# Shaping a minibinder against a tail terminator

The target is a tail terminator, a type of protein that caps a bacteriophage tail. Its binding site combines exposed hydrophobic side chains with polar groups on neighboring strands, loops and a helix.

Target sequence, possibly one domain of the protein: MSTVTLAAQAIAKAALTGVPVSSIVTNDPARFVRITRIGGPRERFLDRARILVECYGSKPSGSPDTGWSETAATTLADAFQAASSGGPWAGLWVTDWSPDSLSDYANPDYPKHARFQFTGTLFVLRS

Starting binder, 65 residues: SIEEYEEYYEVMYLSIKESKREGPAAYAFMKAFMRDYFSKQGVPEEEHEALIEELKERVMAKLAQ

Predicted structure:
Amino acid sequence: MSTVTLAAQAIAKAALTGVPVSSIVTNDPARFVRITRIGGPRERFLDRARILVECYGSKPSGSPDTGWSETAATTLADAFQAASSGGPWAGLWVTDWSPDSLSDYANPDYPKHARFQFTGTLFVLRS
Amino acid sequence: SIEEYEEYYEVMYLSIKESKREGPAAYAFMKAFMRDYFSKQGVPEEEHEALIEELKERVMAKLAQ
């Protein structure tokens, strides 16, 4: 099944080699990325998907790694920009990336991780 | 149908124009996407280039109005 989330995961995996990327994370790796769709209209030929990208990082000591998490987030934001007018990513073609916000926002459910997160709109041609 | 293809090309073009990424790379991307789309629609490969050029002409004329 090809979806905007899978295309975003493909872009992220290419940019952050060896880092788990998914919409569901169950094992709390030291470094991981979660990508979820949080809105945006899905038009007949163009999906204007608003996505949330969360970059979680922890140190071997078990404490938050804000440096890695911020670097991962900025790397992925640049990767989505670079993926614009490109494809296929998981079988989908991306026309544009429109960044929205980037924030340092800890998740109390993951006390050992820093979380830098960003949102934006990934514009994906439907086919 | 040519009408559906034209609408698709227009949506794609406007999405790229809105991002201000027009240029040779944007044209190459649009051509690559349309060839992939036509293949999935069962359009013979030898017809792709001419059809893409026709769609470009139609959309540019429409948007010039």

The binder's first helix lies along target residues R44, F45 and L46, also reaching T95 and the chain end, L125 to S127. A binder loop meets the target's S84, T95 and D96, and the second helix covers the area around W93.

All structures and effects on binding described here are computed, and none has been measured. Each step mutates the best design so far, called the parent, and is compared with it.

## Step 1: I16R and K17P

Are I16R and K17P likely to strengthen binding? Yes, the predicted gain is large, and both are carried forward.

In the binder's loop, R16 keeps isoleucine's packing against target T95 and adds a hydrogen bond to the S84 backbone. P17 rests on target D96, whereas lysine had no steady partner. Binder K20 gains hydrogen bonds to target Q81, S84 and S85, while binder S15, S19 and R21 lose some packing. Proline may stiffen the loop in a useful shape, but neither mutation can be credited alone.

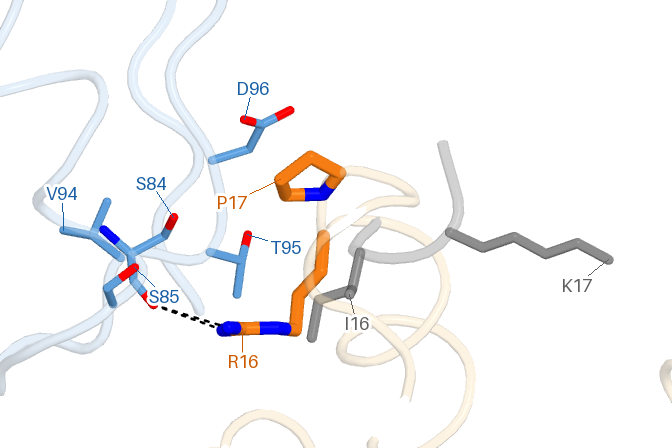
I16R and K17P near target S84, S85, T95 and D96, with old side chains gray, new ones orange and target residues blue. Throughout, dashed lines are the polar contacts of just the one model drawn; the text counts only contacts that most of the models share.

## Step 2: S15A

With S15A, would the binder hold the target more firmly? No, a looser hold is predicted, so the parent stays.

This first-helix serine touches target L46 and hydrogen-bonds to T95. Alanine has no hydroxyl and meets target F45 in a shifted pose. The loop gains contacts, but both salt bridges to target R44 disappear. The serine's bond may help position the helix.

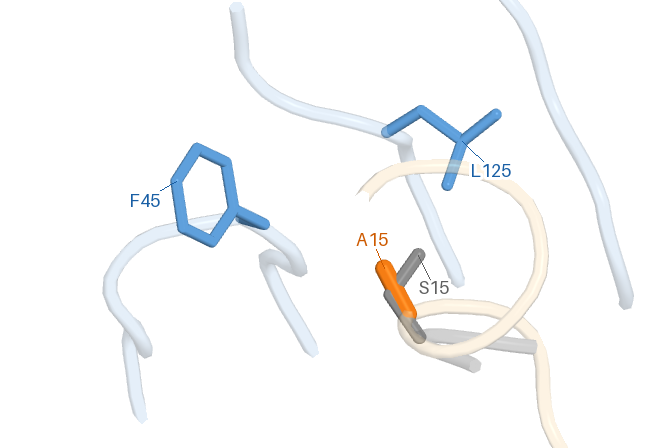
S15A near target F45 and L125, with the parent overlaid on the new pose.

## Step 3: E7F and Y8S

Do E7F and Y8S compromise recognition of the target? Yes, predicted recognition suffers, and the pair is dropped.

On the first helix, F7 still touches target F45 but cannot form glutamate's salt bridge to R44. S8 loses tyrosine's packing against target F45 and L125 and its bonds to the R126 and S127 backbone. Either mutation could be responsible.

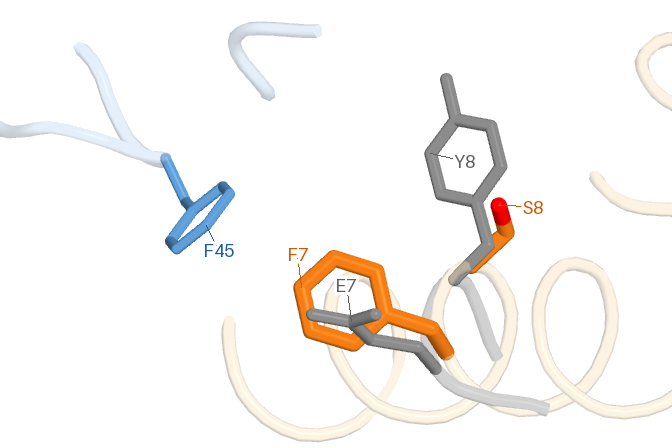
E7F and Y8S near target F45, with the parent overlaid on the new pose.

## Step 4: V11Y

Does V11Y make the association less stable? Yes, it is predicted to be far less stable, and valine stays.

V11 sits on the first helix against target F45 and L46. The tyrosine variant has no reliable modeled placement, so its contacts are unknown. The ring is plausibly too large for this space.

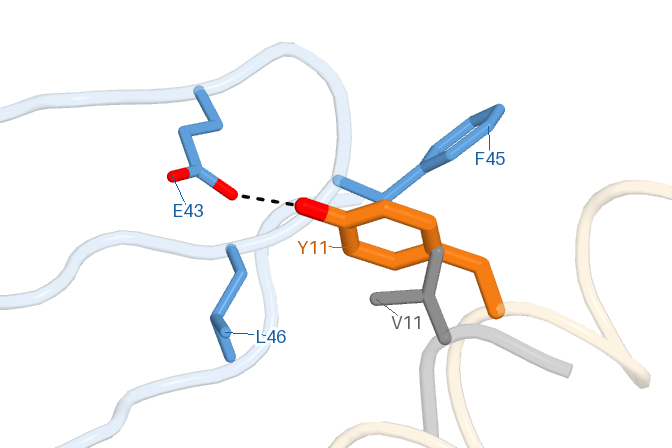
V11Y near target E43, F45 and L46.

## Step 5: E7V

Is E7V likely to strengthen binding? No, it probably weakens it, and the parent is kept.

Valine preserves the contact with target F45 but gives up the salt bridge to R44. Since no other contact changes, the charge pair appears to be worth having.

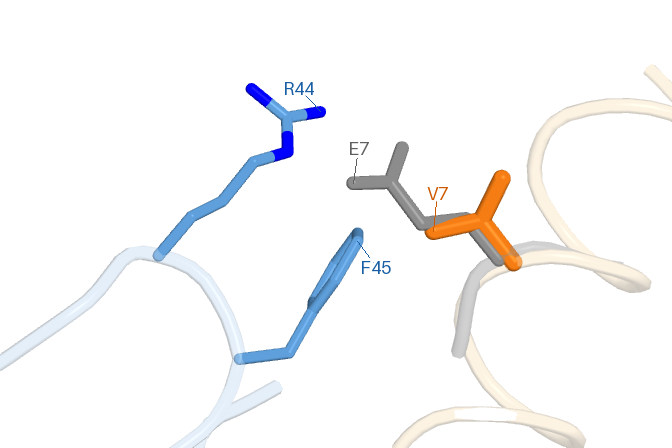
E7V beside target R44 and F45.

## Step 6: E4D and K20E

Would E4D and K20E give a firmer hold? No, the modeled hold is weaker, and neither is retained.

On the first helix, the shorter D4 keeps the salt bridge to target R44 but loses F45. In the loop, E20 bonds only to target S84, where lysine also reached S85 and the Q81 backbone. A carboxylate cannot donate a hydrogen bond to a backbone carbonyl, which may explain part of this joint result.

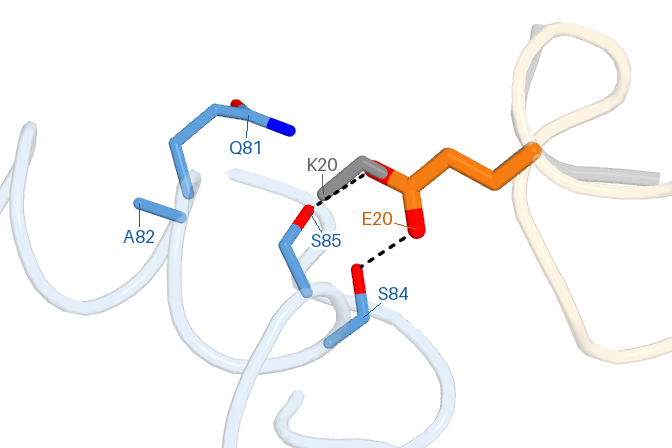
K20E near target Q81, A82, S84 and S85.

## Step 7: P17R

Does P17R compromise recognition? Yes, severely in the prediction, so proline stays.

Proline's contact with target D96 goes, and arginine finds no lasting partner. Its loop neighbors gain hydrogen bonds, but binder S15 loses both target L46 and T95. This suggests that proline organizes the interface beyond its own contact.

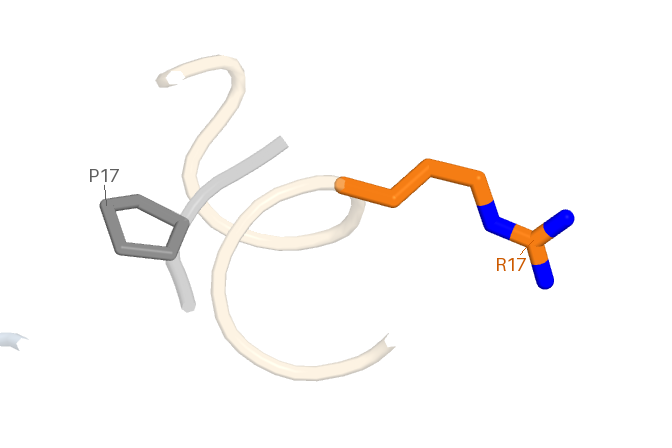
P17R, with the parent overlaid on the new pose.

## Step 8: Y8K

Does Y8K destabilize the association? No, computed stability is about the same, and the parent remains.

Lysine keeps tyrosine's contact with target F45 and its bond to the R126 backbone, while losing L125 and S127. A long hydrocarbon chain with a hydrogen-bond donor at its tip seems an adequate substitute for the ring.

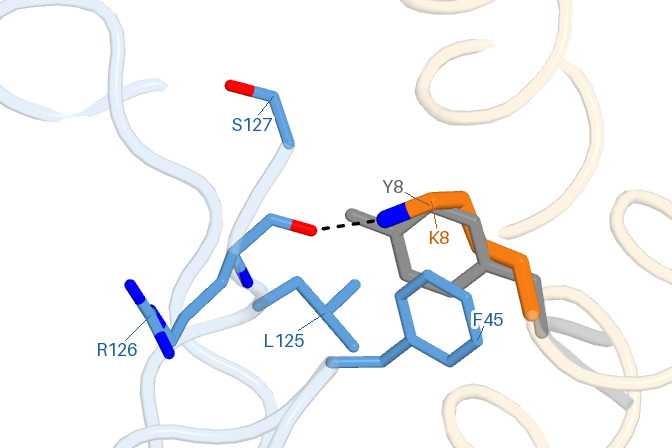
Y8K near target F45, L125, R126 and S127.

## Step 9: K20R and A32Q

Are K20R and A32Q likely to strengthen binding? No, they probably weaken it, and both are set aside.

R20 bonds to target Q81, S84 and S85, as lysine does. On the second helix, Q32 lies against target W93, as alanine does. These contacts neither explain the decline nor show which mutation causes it.

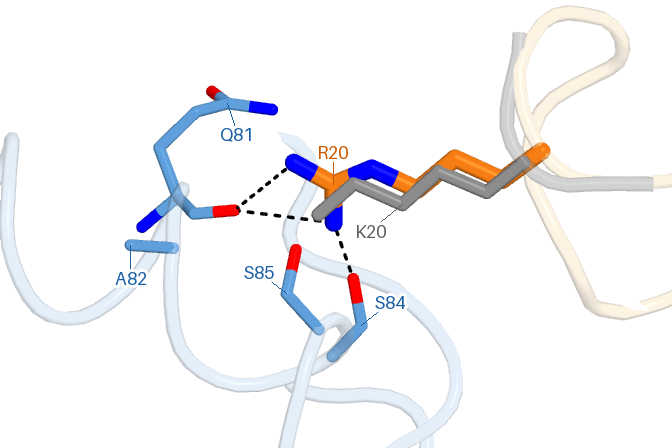
K20R near target Q81, A82, S84 and S85.

## Step 10: E4V

Would the binder hold on more firmly with E4V? Yes, a firmer hold is predicted, and V4 joins the parent.

Glutamate pairs with target R44 and rests on F45, whereas valine only grazes them. The contacts do not account for the gain, but they suggest that this salt bridge is dispensable, perhaps because binder E7 already pairs with the same arginine.

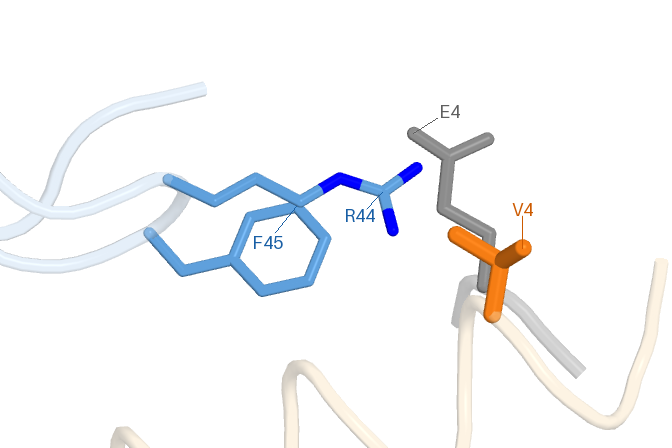
E4V near target R44 and F45.

## Step 11: Y37F

Does Y37F compromise recognition? No, predicted recognition is essentially unaffected, and tyrosine stays.

Either ring on the second helix lies against target S127. The hydroxyl that distinguishes them appears to contribute little.

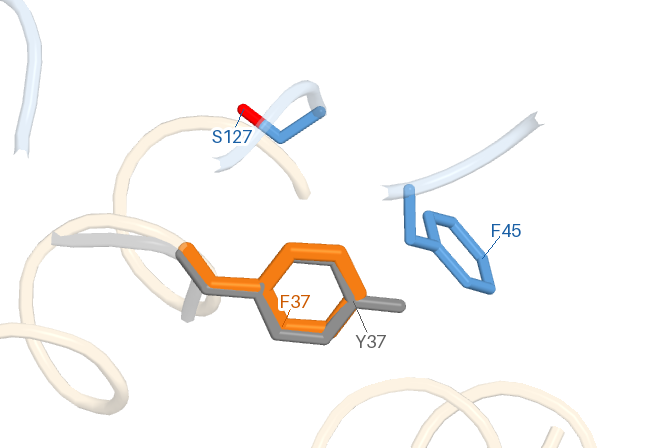
Y37F near target F45 and S127.

## Step 12: E7D

Does E7D make the association less stable? Yes, modeled stability falls, so glutamate is kept.

Aspartate carries the same charge but is one carbon shorter. It loses the salt bridge to target R44 and most contact with F45, though binder D36 gains a bond to target W93. Reach seems to matter here along with charge.

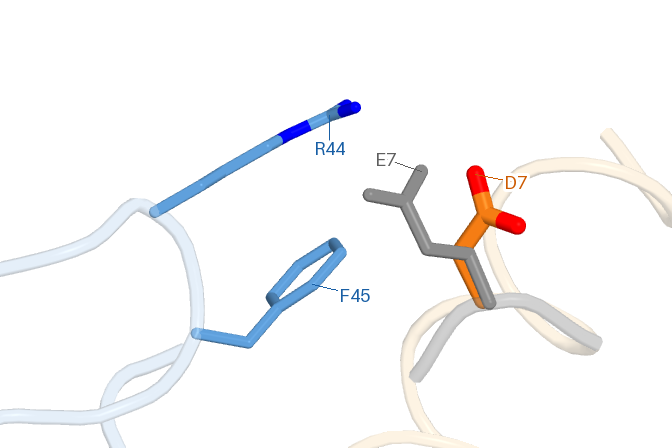
E7D near target R44 and F45.

## Step 13: S15I

Is S15I likely to strengthen binding? No, it probably weakens it greatly, and serine stays.

Serine fits against target L46 while bonding to T95. With isoleucine, no dependable pose emerges. Like alanine it lacks the hydroxyl, and its branched bulk may also crowd the site, which would fit the larger penalty.

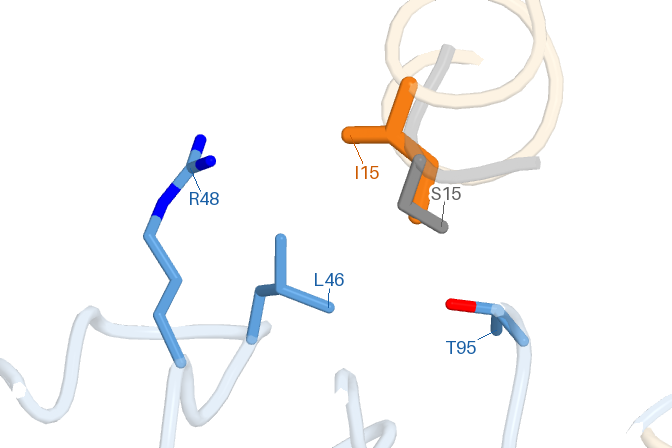
S15I near target L46, R48 and T95.

## Step 14: V11L

Would V11L tighten the binder's hold? No, the predicted hold is much looser, and the parent is unchanged.

Valine touches target F45 and L46, but leucine reaches only F45. Binder E7 and Y8 come away from F45, and the salt bridge to target R44 breaks. Despite new contacts elsewhere, the longer side chain seems to displace the first helix.

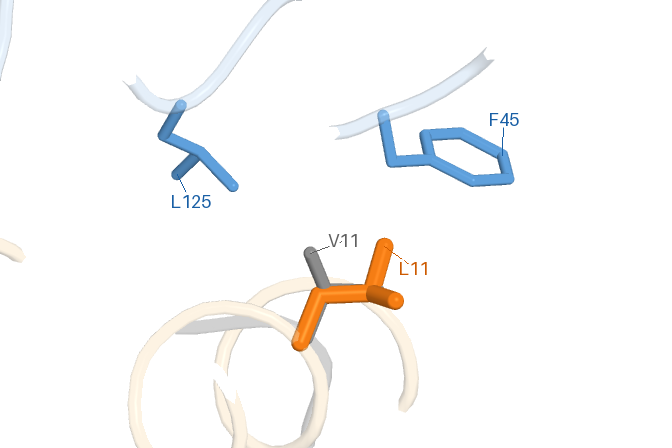
V11L near target F45 and L125, with the parent overlaid on the new pose.

## Step 15: F29Y

Does F29Y compromise recognition? No, it is expected to be about the same, and phenylalanine remains.

On the second helix, F29 covers target S85, G86 and W93. Tyrosine keeps the first two and exchanges W93 for a hydrogen bond to the S85 backbone. The gain and loss may roughly cancel.

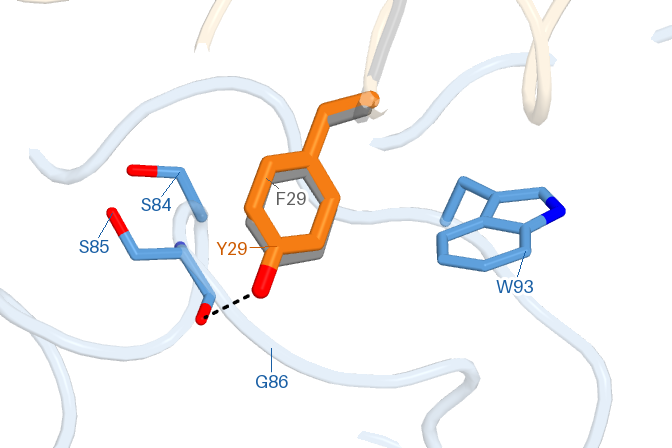
F29Y near target S84, S85, G86 and W93.

## Step 16: V11I

Does V11I destabilize the association? Yes, predicted stability drops, so valine is retained.

Isoleucine keeps both target F45 and L46. Binder Y8 gains contacts at the target's chain end, while binder F29 and Y37 lose some of theirs. Sharing valine's branching may make it less disruptive than leucine, yet even one added carbon seems too much.

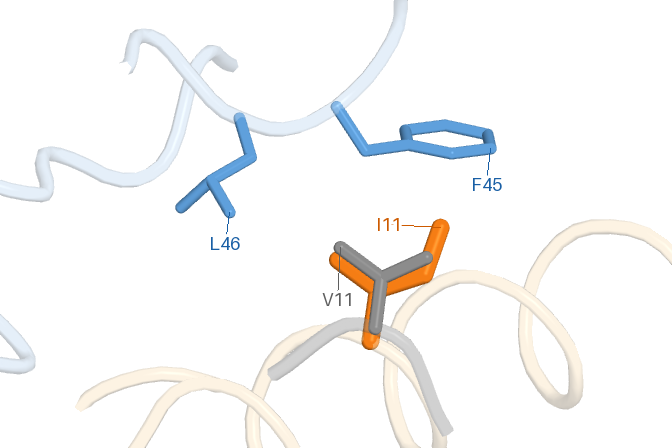
V11I beside target F45 and L46.

## Step 17: F29K

Is F29K likely to strengthen binding? No, a large loss is predicted, and the parent stays.

Lysine bonds to the backbone of target S85 and G86 but gives up the ring's packing against G86 and W93. Binder K20 also loses target Q81. Tyrosine loses W93 without a clear penalty, so the likelier problem is the absence of a broad aromatic surface.

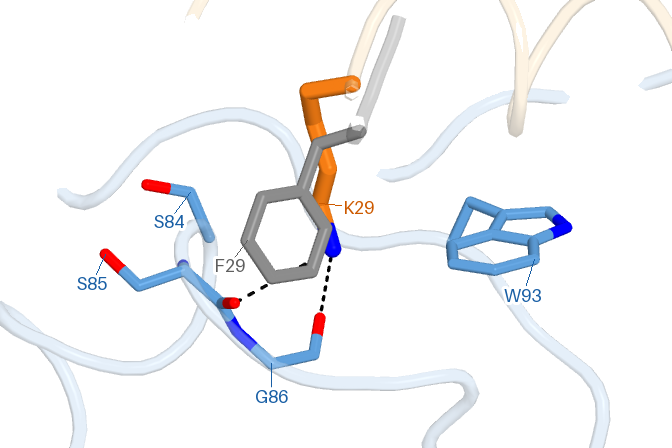
F29K near target S84, S85, G86 and W93.

## Step 18: R16A

With R16A, would the binder hold on more firmly? No, less firmly by prediction, so arginine is kept.

Alanine loses the bond to the target's S84 backbone and scarcely reaches T95. Binder K20 loses target S85, although binder Y8 and F29 gain contacts. Arginine's length and donor groups appear to help secure the loop.

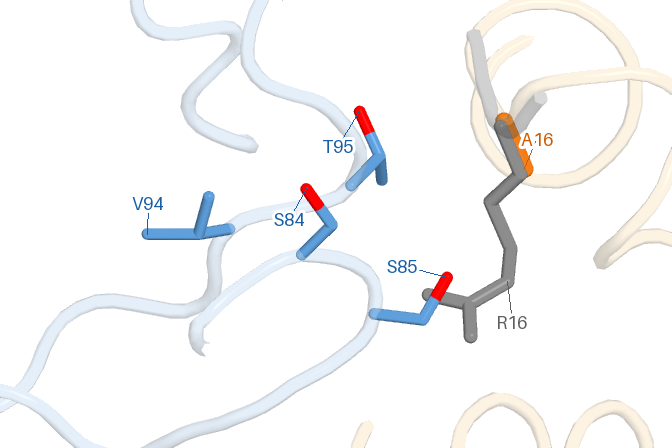
R16A near target S84, S85, V94 and T95.

## Step 19: F33V

Does F33V compromise recognition? No, predicted recognition improves greatly, and V33 is carried forward.

On the second helix, valine keeps phenylalanine's contacts with target W93 and L125 but releases T95. Binder F29 leaves target S85 and G86 and gains T95. Binder Y8 reaches target L125, and binder D36 bonds to target W93. The smaller side chain may let its neighbors settle more closely.

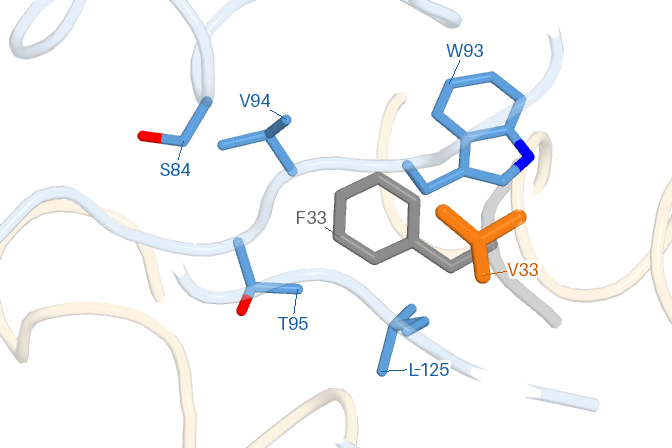
F33V near target W93, T95 and L125.

## The resulting design

The best design overall carries E4V, I16R, K17P and F33V. It is predicted to bind far better than the start, and its interface is modeled with confidence.

Final binder sequence: SIEVYEEYYEVMYLSRPESKREGPAAYAFMKAVMRDYFSKQGVPEEEHEALIEELKERVMAKLAQ

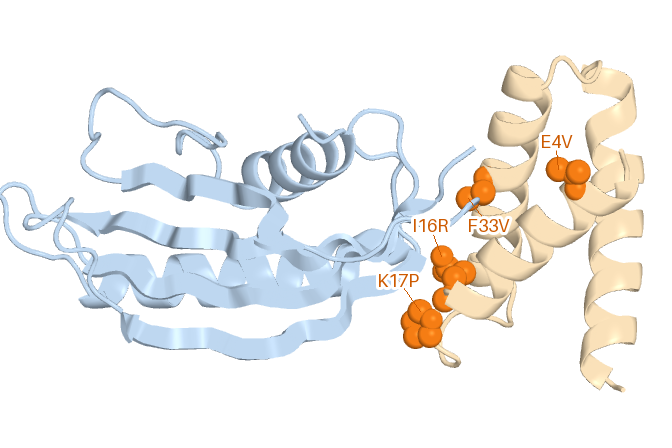
The whole final complex, with the target pale blue, the binder pale orange and side chains that differ from the start as orange spheres.

## What this target wants from a binder

Along the first helix, the predictions favor a close fit: glutamate at position 7 to reach target R44, valine at 11 against F45 and L46, and serine at 15 to bond with T95. Position 8 accepts tyrosine or lysine, and position 4 does better with valine than glutamate.

In the loop, they favor proline at 17 against target D96, with R16 and K20 donating hydrogen bonds to the target helix that bears Q81, S84 and S85. On the second helix, they favor an aromatic ring at 29 and a compact hydrophobic residue at 33 against target W93 and L125. Tyrosine and phenylalanine serve about equally at 37.

The predictions argue against enlarging binder position 11, replacing the hydroxyl-bearing serine at 15 with a nonpolar residue, shortening or neutralizing E7, trimming R16, or putting a flexible, positively charged side chain at 17 or 29.